The target, a histidine triad (HIT) protein: MMSAGSRAPYKGPAVRRQSRPGVSPGRPLRIMVPLDDRLAADSHWVVDWPLCQVRLMDDARFFWLVLVPDRAGAVEPFDLAPEDQAILWQEALAAAAALKAATRAAKINVGLLGNIVSQLHVHVVARRGEDVAWPGPVWGAGVPERLDPAALRRRLAEARAFLALTSRPEMPR

The starting design, a 66-residue helical minibinder: DDEKEEIKKEMEEIKKKIEKSDDPDELFELFKAFYKLFKKVDEDDNDELFDMFEEFFEIYLEKRNR

Here is the predicted structure of the unmutated complex.
């Protein structure tokens, strides 16, 4: 059904659950903000949340998530509508808590940078006292070590599971 | 061993239930039950289990997005 990869700017309303041409009845066409090429090259899709696409950074040194709001043109968090700013923070905290529980990390670092990739994305990184950058930040630290295919598969499954259990379907009352 | 084979069989039964369900509450509980079993199995069997997990995850997401 899905016309994957259509990346429209926010010149009109984004329709997450509605669709039009080439779509079978009953399912909306998802419109996704284009992902910066560097984010796409350096990370892997984990799951789509209500506001953010959640991705896993390809770096064996750290269990490192990035949340990319599905909002065209967003560079700074204050570019988002106020309600989306709140949702972004809620999703970042939910991802951080789930990551900490799943990895038993000593800390979670949460950060917004964007000096290289300006598309708005929030880093959520599990930290351990023995990790190679401790106690410094991971950004700019050393050289990324790509995950081998088996390790990547395991980490993606873990991330998908703990994030799916965090973002339950909305339940009627 | 025999316990792990029983767990894998139970995971297959849960996958079949998710195929038949359209109830969001049931789908969530089935996924939670599946993941709980997934975590119990020895890492030496992980490739086969990761294939099963990925298939289940795709079914779950497809059903959830309806």
């Amino acid at each position: 059904m899905m016309s994957a990869g259509s990346r429209a700017p926010y010149k009109g309303p984004a329709v997450r659950r509605q669709s039009r041409p080439g779509v079978s009845p009953g399912r909306p066409l998802r419109i996704m903000v284009p992902l910066d090429d560097r984010l796409a090259a350096d990370s892997h899709w984990v799951v789509d949340w209500p506001l953010c696409q959640v991705r896993l950074m390809d770096d064996a040194r750290f269990f490192w998530l990035v949340l990319v709001p599905d909002r065209a043109g967003a560079v700074e968090p204050f570019d988002l509508a106020p309600e989306d700013q709140a949702i972004l923070w809620q999703e970042a905290l939910a991802a951080a808590a789930a990551l900490k529980a799943a990895t038993r990390a000593a800390k979670i670092n949460v950060g917004l940078l964007g000096n290289i990739v300006s598309q708005l994305h929030v880093h959520v990184v599990a930290r351990r006292g023995e990790d190679v950058a401790w106690p410094g930040p991971v950004w700019g630290a050393g050289v990324p070590e790509r995950l081998d295919p088996a390790a990547l598969r395991r980490r993606l499954a873990e991330a998908r599971a703990f994030l799916a259990l965090t973002s339950r379907p909305e339940m009627p009352r | 061993d025999d316990e792990k084979e029983e767990i894998k069989k139970e995971m297959e039964e849960i996958k079949k239930k998710i195929e038949k369900s359209d109830d969001p509450d049931e789908l969530f509980e089935l996924f939670k039950a599946f993941y709980k079993l997934f975590k119990k199995v020895d890492e030496d069997d992980n490739d086969e289990l990761f294939d099963m997990f990925e298939e289940f995850f795709e079914i779950y997401l497809e059903k959830r997005n309806r």

The site centered on a target helix where the small side chains of Ala157, Ala161 and Ala164, together with Leu165, offered a nonpolar surface bordered by Arg153, Arg154 and Arg160. A neighboring target strand supplied Trp45 and Val47. The binder covered this surface with aromatic residues from its second and third helices, while its Asp51 and Glu54 formed salt bridges with target Arg153. All structures and binding outcomes here were computed, and none was measured.

The first mutant of the binder combined Tyr35Glu, Glu54Ala and Glu62Lys. Tyr35 had rested on target Ala161, Glu54 had paired with target Arg153, and Glu62 had made a backbone hydrogen bond with target Arg27. The predicted outcome for engagement of the target was a large loss, and no reliable bound arrangement emerged. Putting a charge against a nonpolar surface and removing a salt bridge were both plausible causes.

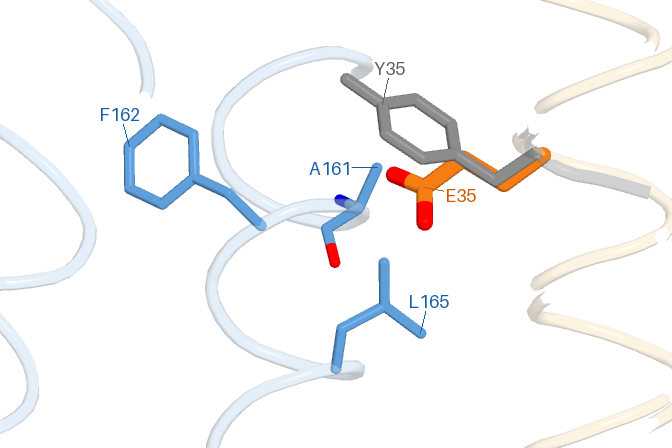
Tyr35Glu is shown near target Ala161, Phe162 and Leu165, with the old side chain gray, the new one orange and target residues blue. The close-ups each come from a single predicted structure, whose polar contacts are dashed; the text goes by what most predictions agree on, which may be fewer bonds.

Asn46Gln, Phe57Met, Glu62Ser and Arg64Lys came next. Asn46 had lacked a steady partner, Phe57 had touched target Trp45, Val47 and Arg160, Glu62 had bonded to target Arg27, and Arg64 had met target Ser167 and Pro169. The set was predicted to be roughly neutral for binding and was not kept. In a shifted pose, Met57 lay against target Ala157, Arg160 and Ala161, binder Gln46 and Asp47 engaged target Arg154, and Lys64 bonded to target Ala164 and Ser167. These gains may have offset the contacts lost at binder positions 31, 57 and 62.

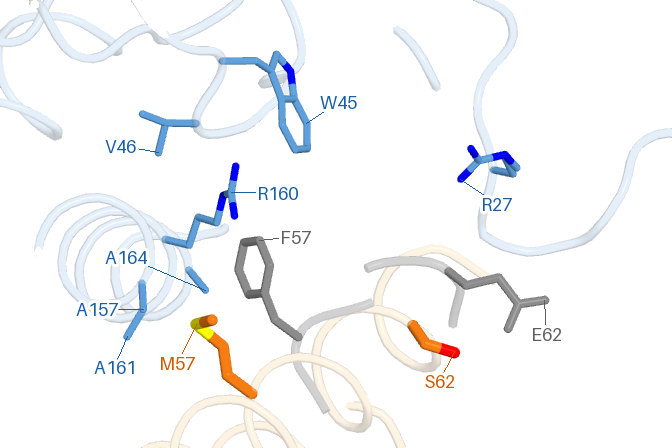
Phe57Met and Glu62Ser are shown with target Arg27, Trp45, Ala157, Arg160 and Ala161.

Phe53His alone replaced a ring that had covered target Ala157, Arg160 and Ala161. This mutant was predicted to bind more loosely than the starting design, and its position on the target was uncertain. Histidine is smaller and more polar than phenylalanine, and alanine side chains offer its nitrogens no hydrogen bonds, so burying it was probably costly.

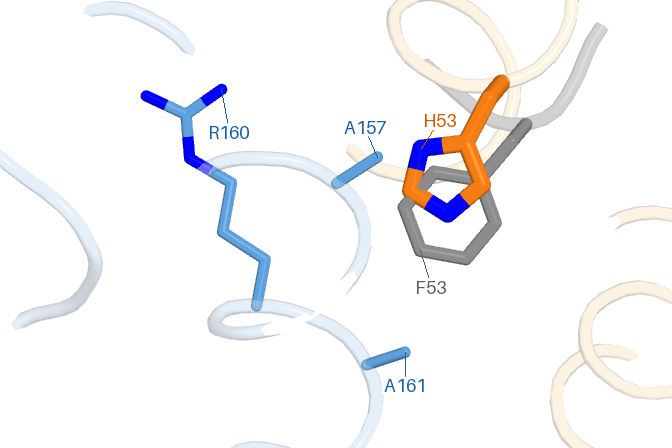
Phe53His is shown beside target Ala157, Arg160 and Ala161.

Phe50Pro, Phe53Tyr and Glu62Ala changed that same ring, the partner of target Arg27, and Phe50, which had lain across target Arg153, Arg154 and Ala157. Relative to the starting design, the set seemed in the prediction to strongly disfavor complex formation. No dependable pose was found. Proline tends to disrupt helices and tyrosine adds a hydroxyl that is hard to bury, so either could have contributed.

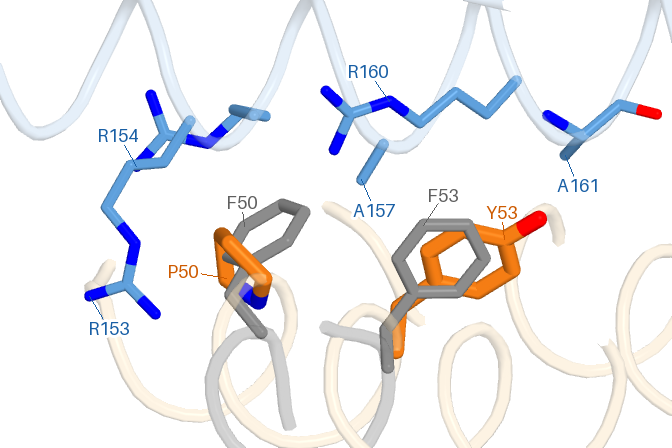
Phe53Tyr and Phe50Pro are shown with target Arg153, Arg154, Ala157, Arg160 and Ala161.

Lys32Glu reversed the charge of a second-helix residue that had leaned on target Leu165. The computed outcome was an improvement, making this the best design so far. Glu32 only grazed that leucine, and binder Arg64 lost its hydrogen bond to the backbone of target Ser167, so the contacts did not explain the gain. A more negative binder may simply have suited the arginine-rich site.

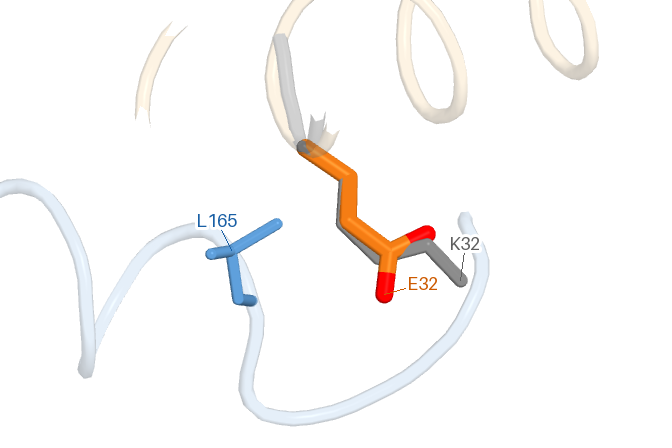
Lys32Glu is shown next to target Leu165.

Glu19Leu, Glu55Asp, Glu58Leu and Tyr60Phe were added to that design. Glu19 and Glu55 had made no lasting contact, Glu58 had touched target Ser24, and Tyr60 had just reached target Ala164. The combination was predicted to be favorable for binding and was carried forward. Leu58 now sat against target Pro25 and Pro28, and Phe60 settled onto target Ala164, while the other two stayed free. Better nonpolar packing was a likely reason, although no mutation was tested separately.

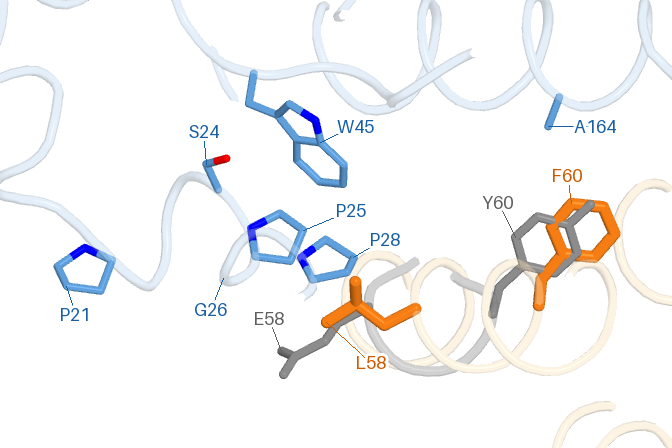
Glu58Leu and Tyr60Phe are shown with target Ser24, Pro25, Pro28, Trp45 and Ala164.

The next mutant carried Phe28Tyr, Glu32Asp, Asp47Thr and Phe53Glu. Phe28 had covered target Leu165 and Ser167 through Pro169, with Glu32 at the edge of that patch. Asp47 had paired with target Arg153, and Phe53 had rested on target Ala157. The mutant was expected to bind far more loosely than the best design so far and could not be placed reliably. A carboxylate at position 53 was a natural suspect, given the histidine result, but the other mutations could also have mattered.

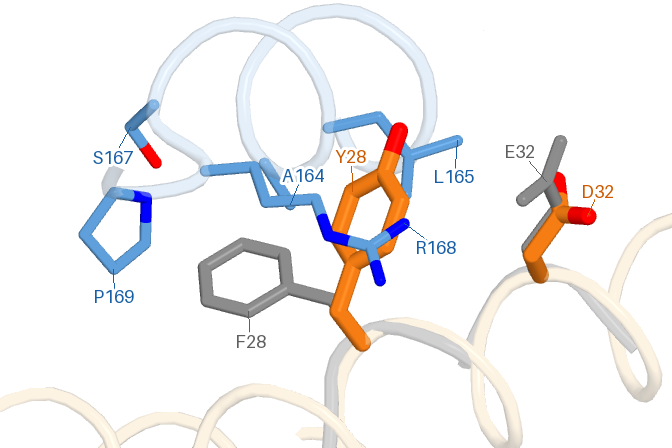
Phe28Tyr and Glu32Asp are shown near target Leu165, Ser167, Arg168 and Pro169.

Phe28Gly, Phe31Tyr, Tyr35Ala and Phe57Ile altered four aromatic residues. The first three had together covered target Ala161, Ala164 and Leu165, while Phe57 had spanned target Trp45, Val47 and Arg160. Relative to the best design so far, the modelled set strongly disfavored complex formation and gave no trustworthy pose. Removing three rings probably stripped away much of the hydrophobic face, and glycine may also have loosened the second helix.

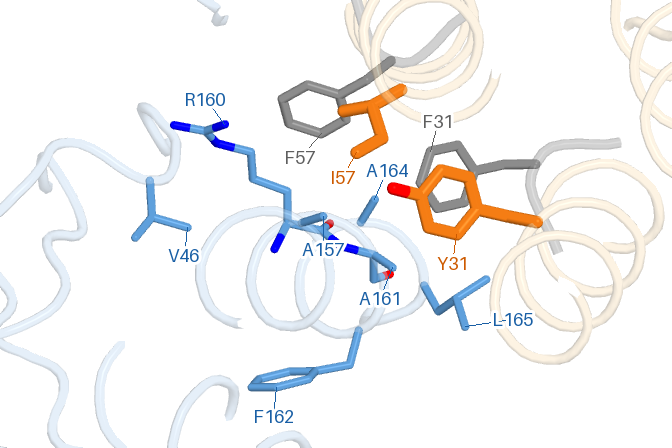
Phe31Tyr and Phe57Ile are shown with target Val46, Arg160, Ala161, Ala164 and Leu165.

Phe31Gln, Leu58Ala and Leu61Phe followed. Phe31 had contacted target Ala161, Ala164 and Leu165, Leu58 had met target Pro25 and Pro28, and Leu61 had touched target Val47. The predicted result for engagement was a large loss, with no convincing bound structure. A polar amide on the alanine patch, reduced packing against the prolines and crowding near the strand were all possible explanations.

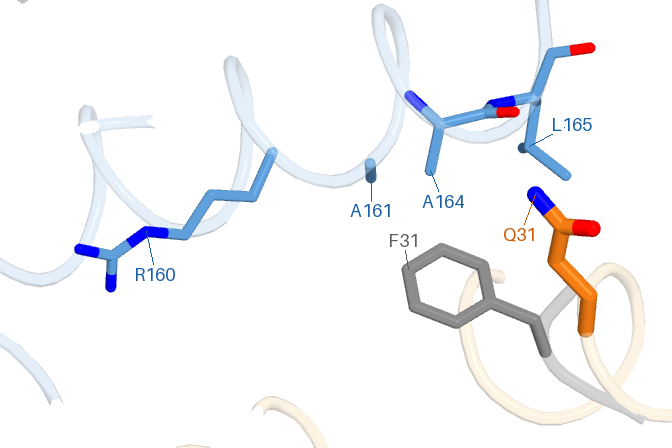
Phe31Gln is shown beside target Arg160, Ala161, Ala164 and Leu165.

Asp42Ala and Asp45Asn, in the loop before the binder's third helix, were tried with Glu54Asp. Asp42 had lacked a regular partner, Asp45 had touched target Ala150 and paired with target Arg154, and Glu54 had touched target Pro25 and paired with target Arg153. The set was computed to be favorable for binding and was retained. The binder shifted, and Asp54 bridged both Arg153 and Arg160 of the target. Asn45 lost the salt bridge, but binder Asp44 and Phe50 gained contacts with target Ala150 and Ala157, respectively. The shorter acid may have fitted better between the arginines, though its effect was not isolated.

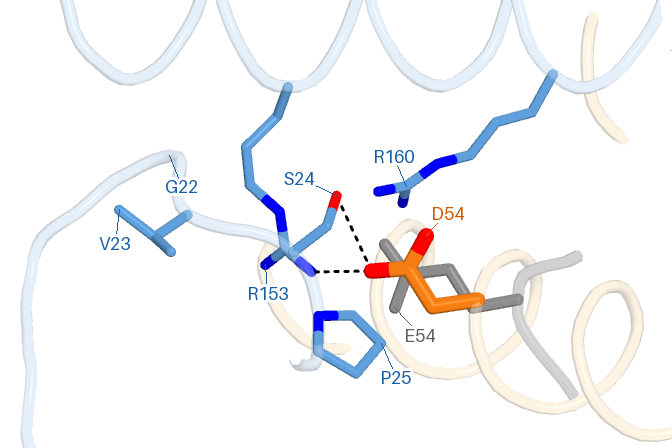
Glu54Asp is shown with target Ser24, Pro25, Arg153 and Arg160.

Met11Leu changed a first-helix residue that had no sustained contact with the target. This mutant was predicted to bind far more loosely. Leu11 made no steady contact either, but the pose moved and binder Asp44 left target Ala150. So small a contact change hardly explained the result, and altered packing within the binder was only a possibility.

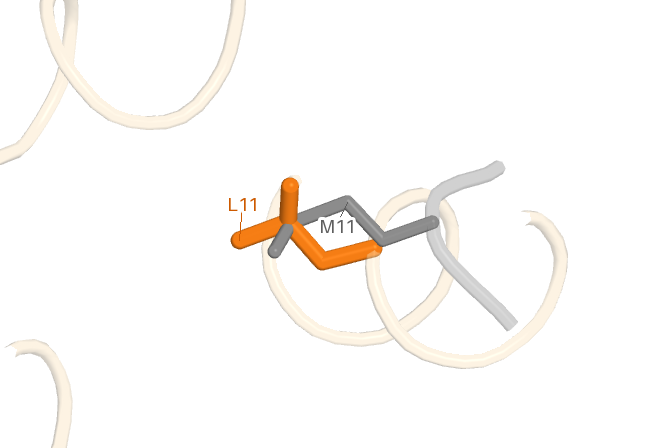
Met11Leu is shown, with no target residue close enough to draw.

Asn45Gly, Ile59Leu and Leu61Thr were then combined. Asn45 had brushed target Ala150, Ile59 had no steady partner, and Leu61 had lain against target Trp45 and Val47. Relative to the best design so far, the mutations were predicted to favor complex formation, and all three were kept. Gly45 still brushed the alanine and Thr61 barely reached the valine, but a shift let binder Asp55 hydrogen-bond to target Ser19. The benefit may have come from reseating the binder, since the mutated residues gained no contacts themselves.

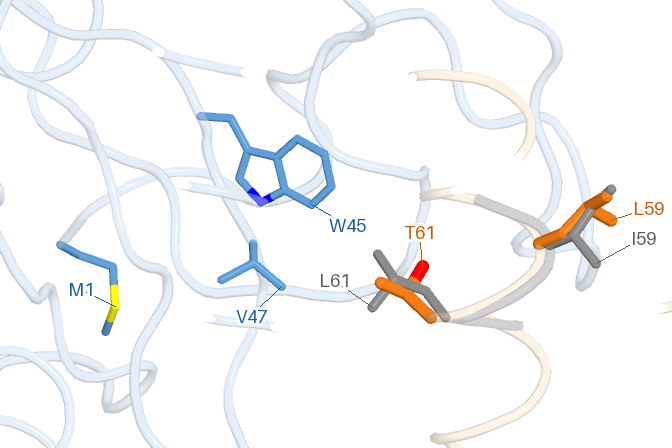
Leu61Thr and Ile59Leu are shown with target Met1, Trp45 and Val47.

Asp47Ala, Phe50Tyr and Arg64Glu all lay on the third helix. Asp47 had touched target Gly22 and paired with target Arg153, and Phe50 had covered target Arg153, Arg154 and Ala157. Arg64 had bonded to the backbone of target Ala164, close to the like charge of target Arg168. The computed outcome for engagement was a loss. Tyr50 kept its packing and added a backbone hydrogen bond with target Arg153, and Glu64 paired with target Arg168. However, the salt bridge at position 47 vanished, and in the shifted pose Asp55 lost target Ser19. Those losses may have outweighed the attractive new contacts.

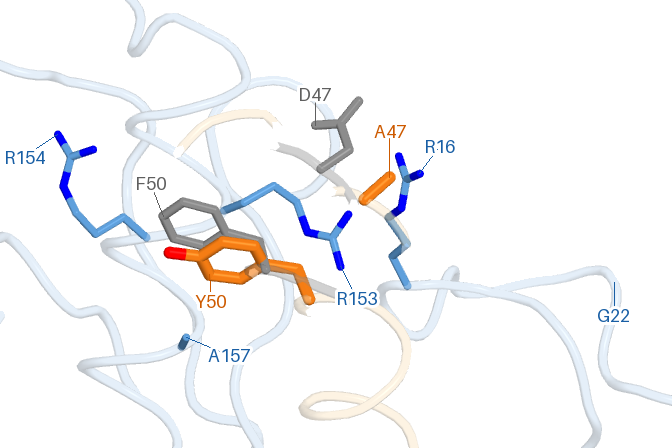
Phe50Tyr and Asp47Ala are shown with target Gly22, Arg153, Arg154 and Ala157.

Another mutant joined Asp44Met, Phe57Asp and Leu58Gln. Asp44 had touched target Ala150 and paired with target Arg154, while Phe57 and Leu58 had together covered target Pro25, Trp45, Val47 and Arg160. The set was predicted to be highly unfavorable for binding, and no clear pose resulted. It probably mismatched both kinds of surface, removing an acid beside an arginine and placing polar groups on a hydrophobic patch.

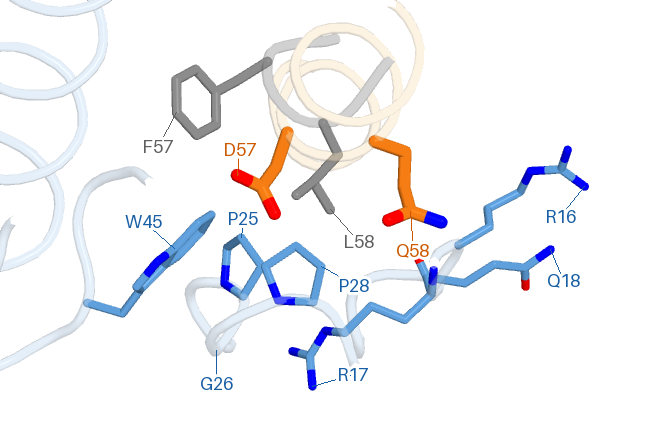
Phe57Asp and Leu58Gln are shown near target Arg16, Pro25, Pro28 and Trp45.

Phe31Tyr, Phe38His, Asp44Arg and Arg64Glu were tried together. Phe31 had covered target Ala161, Ala164 and Leu165, Phe38 had touched target Ala157, Asp44 had paired with target Arg154, and Arg64 had met target Ala164 and Arg168. The mutant was expected to bind much more loosely, and its placement was unresolved. More polar rings on the alanines and repulsion between binder Arg44 and target Arg154 were likely contributors.

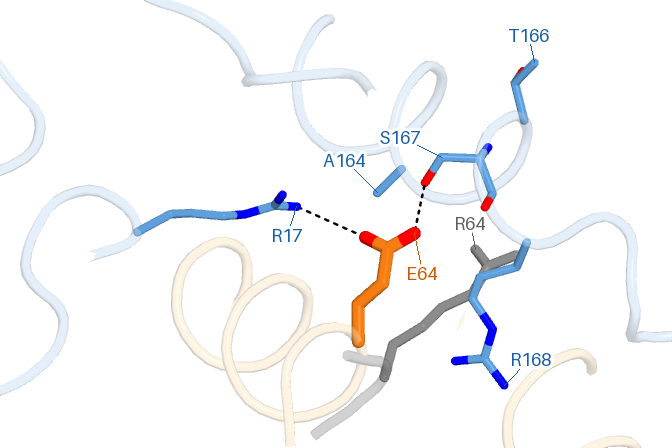
Arg64Glu is shown with target Arg17, Ala164, Thr166, Ser167 and Arg168.

Glu62Lys, this time alone, changed a residue that now only skimmed target Arg16. In the prediction it seemed to leave complex formation essentially unaffected, and it was not adopted. Lys62 found no steady partner, and binder Asp55 lost its bond to target Ser19, suggesting that neither contact was essential.

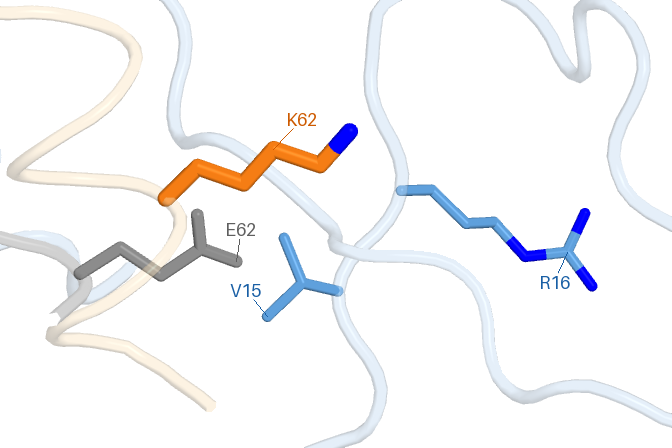
Glu62Lys is shown near target Val15 and Arg16.

Asp1Ser altered the binder's amino terminus, which had made no stable target contact. The predicted outcome was no appreciable change, so the best design so far stood. Ser1 also stayed free, consistent with a position away from the site. Elsewhere, binder Asp54 and Asn65 gained hydrogen bonds to target Ser24 and Arg168, respectively, without evident benefit.

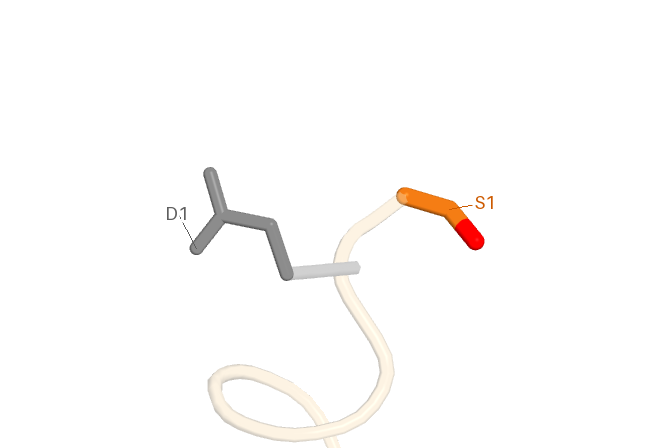
Asp1Ser is shown, with no target residue near enough to draw.

The best design overall carried Glu19Leu, Lys32Glu, Asp42Ala, Asp45Gly (by way of asparagine), Glu54Asp, Glu55Asp, Glu58Leu, Ile59Leu, Tyr60Phe and Leu61Thr. It was predicted to bind far better than the starting design, with a confidently modelled interface.

Its sequence: DDEKEEIKKEMEEIKKKILKSDDPDELFELFEAFYKLFKKVAEDGNDELFDMFDDFFLLFTEKRNR

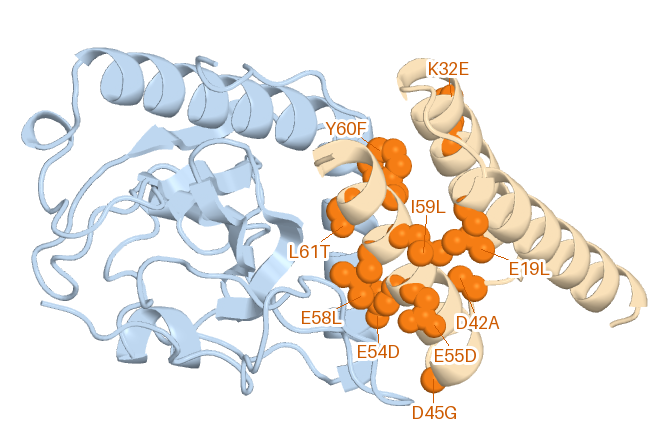
The whole final complex is shown with the target pale blue, the binder pale orange and side chains that differ from the start as orange spheres.

For this target, the predictions favored a hydrophobic face edged with acids. Binder Phe28, Phe31, Tyr35, Phe38, Phe50, Phe53 and Phe60 covered the target helix around its alanines and Leu165, while binder Phe57 and Leu58 supplied nonpolar bulk against target Pro25, Trp45 and Val47. Aspartates at binder positions 44, 47, 51 and 54 answered target Arg153, Arg154 and Arg160. Single mutations supported phenylalanine over histidine at position 53, glutamate over lysine at 32 and methionine over leucine at 11, even though that methionine lay outside the interface. The other preferences rested on modelled contacts and grouped mutations. The predictions argued against polar or much smaller residues on the aromatic face, proline in the third helix, and removing or reversing the acids that faced these arginines in the final design, while binder positions 1 and 62 appeared tolerant of change.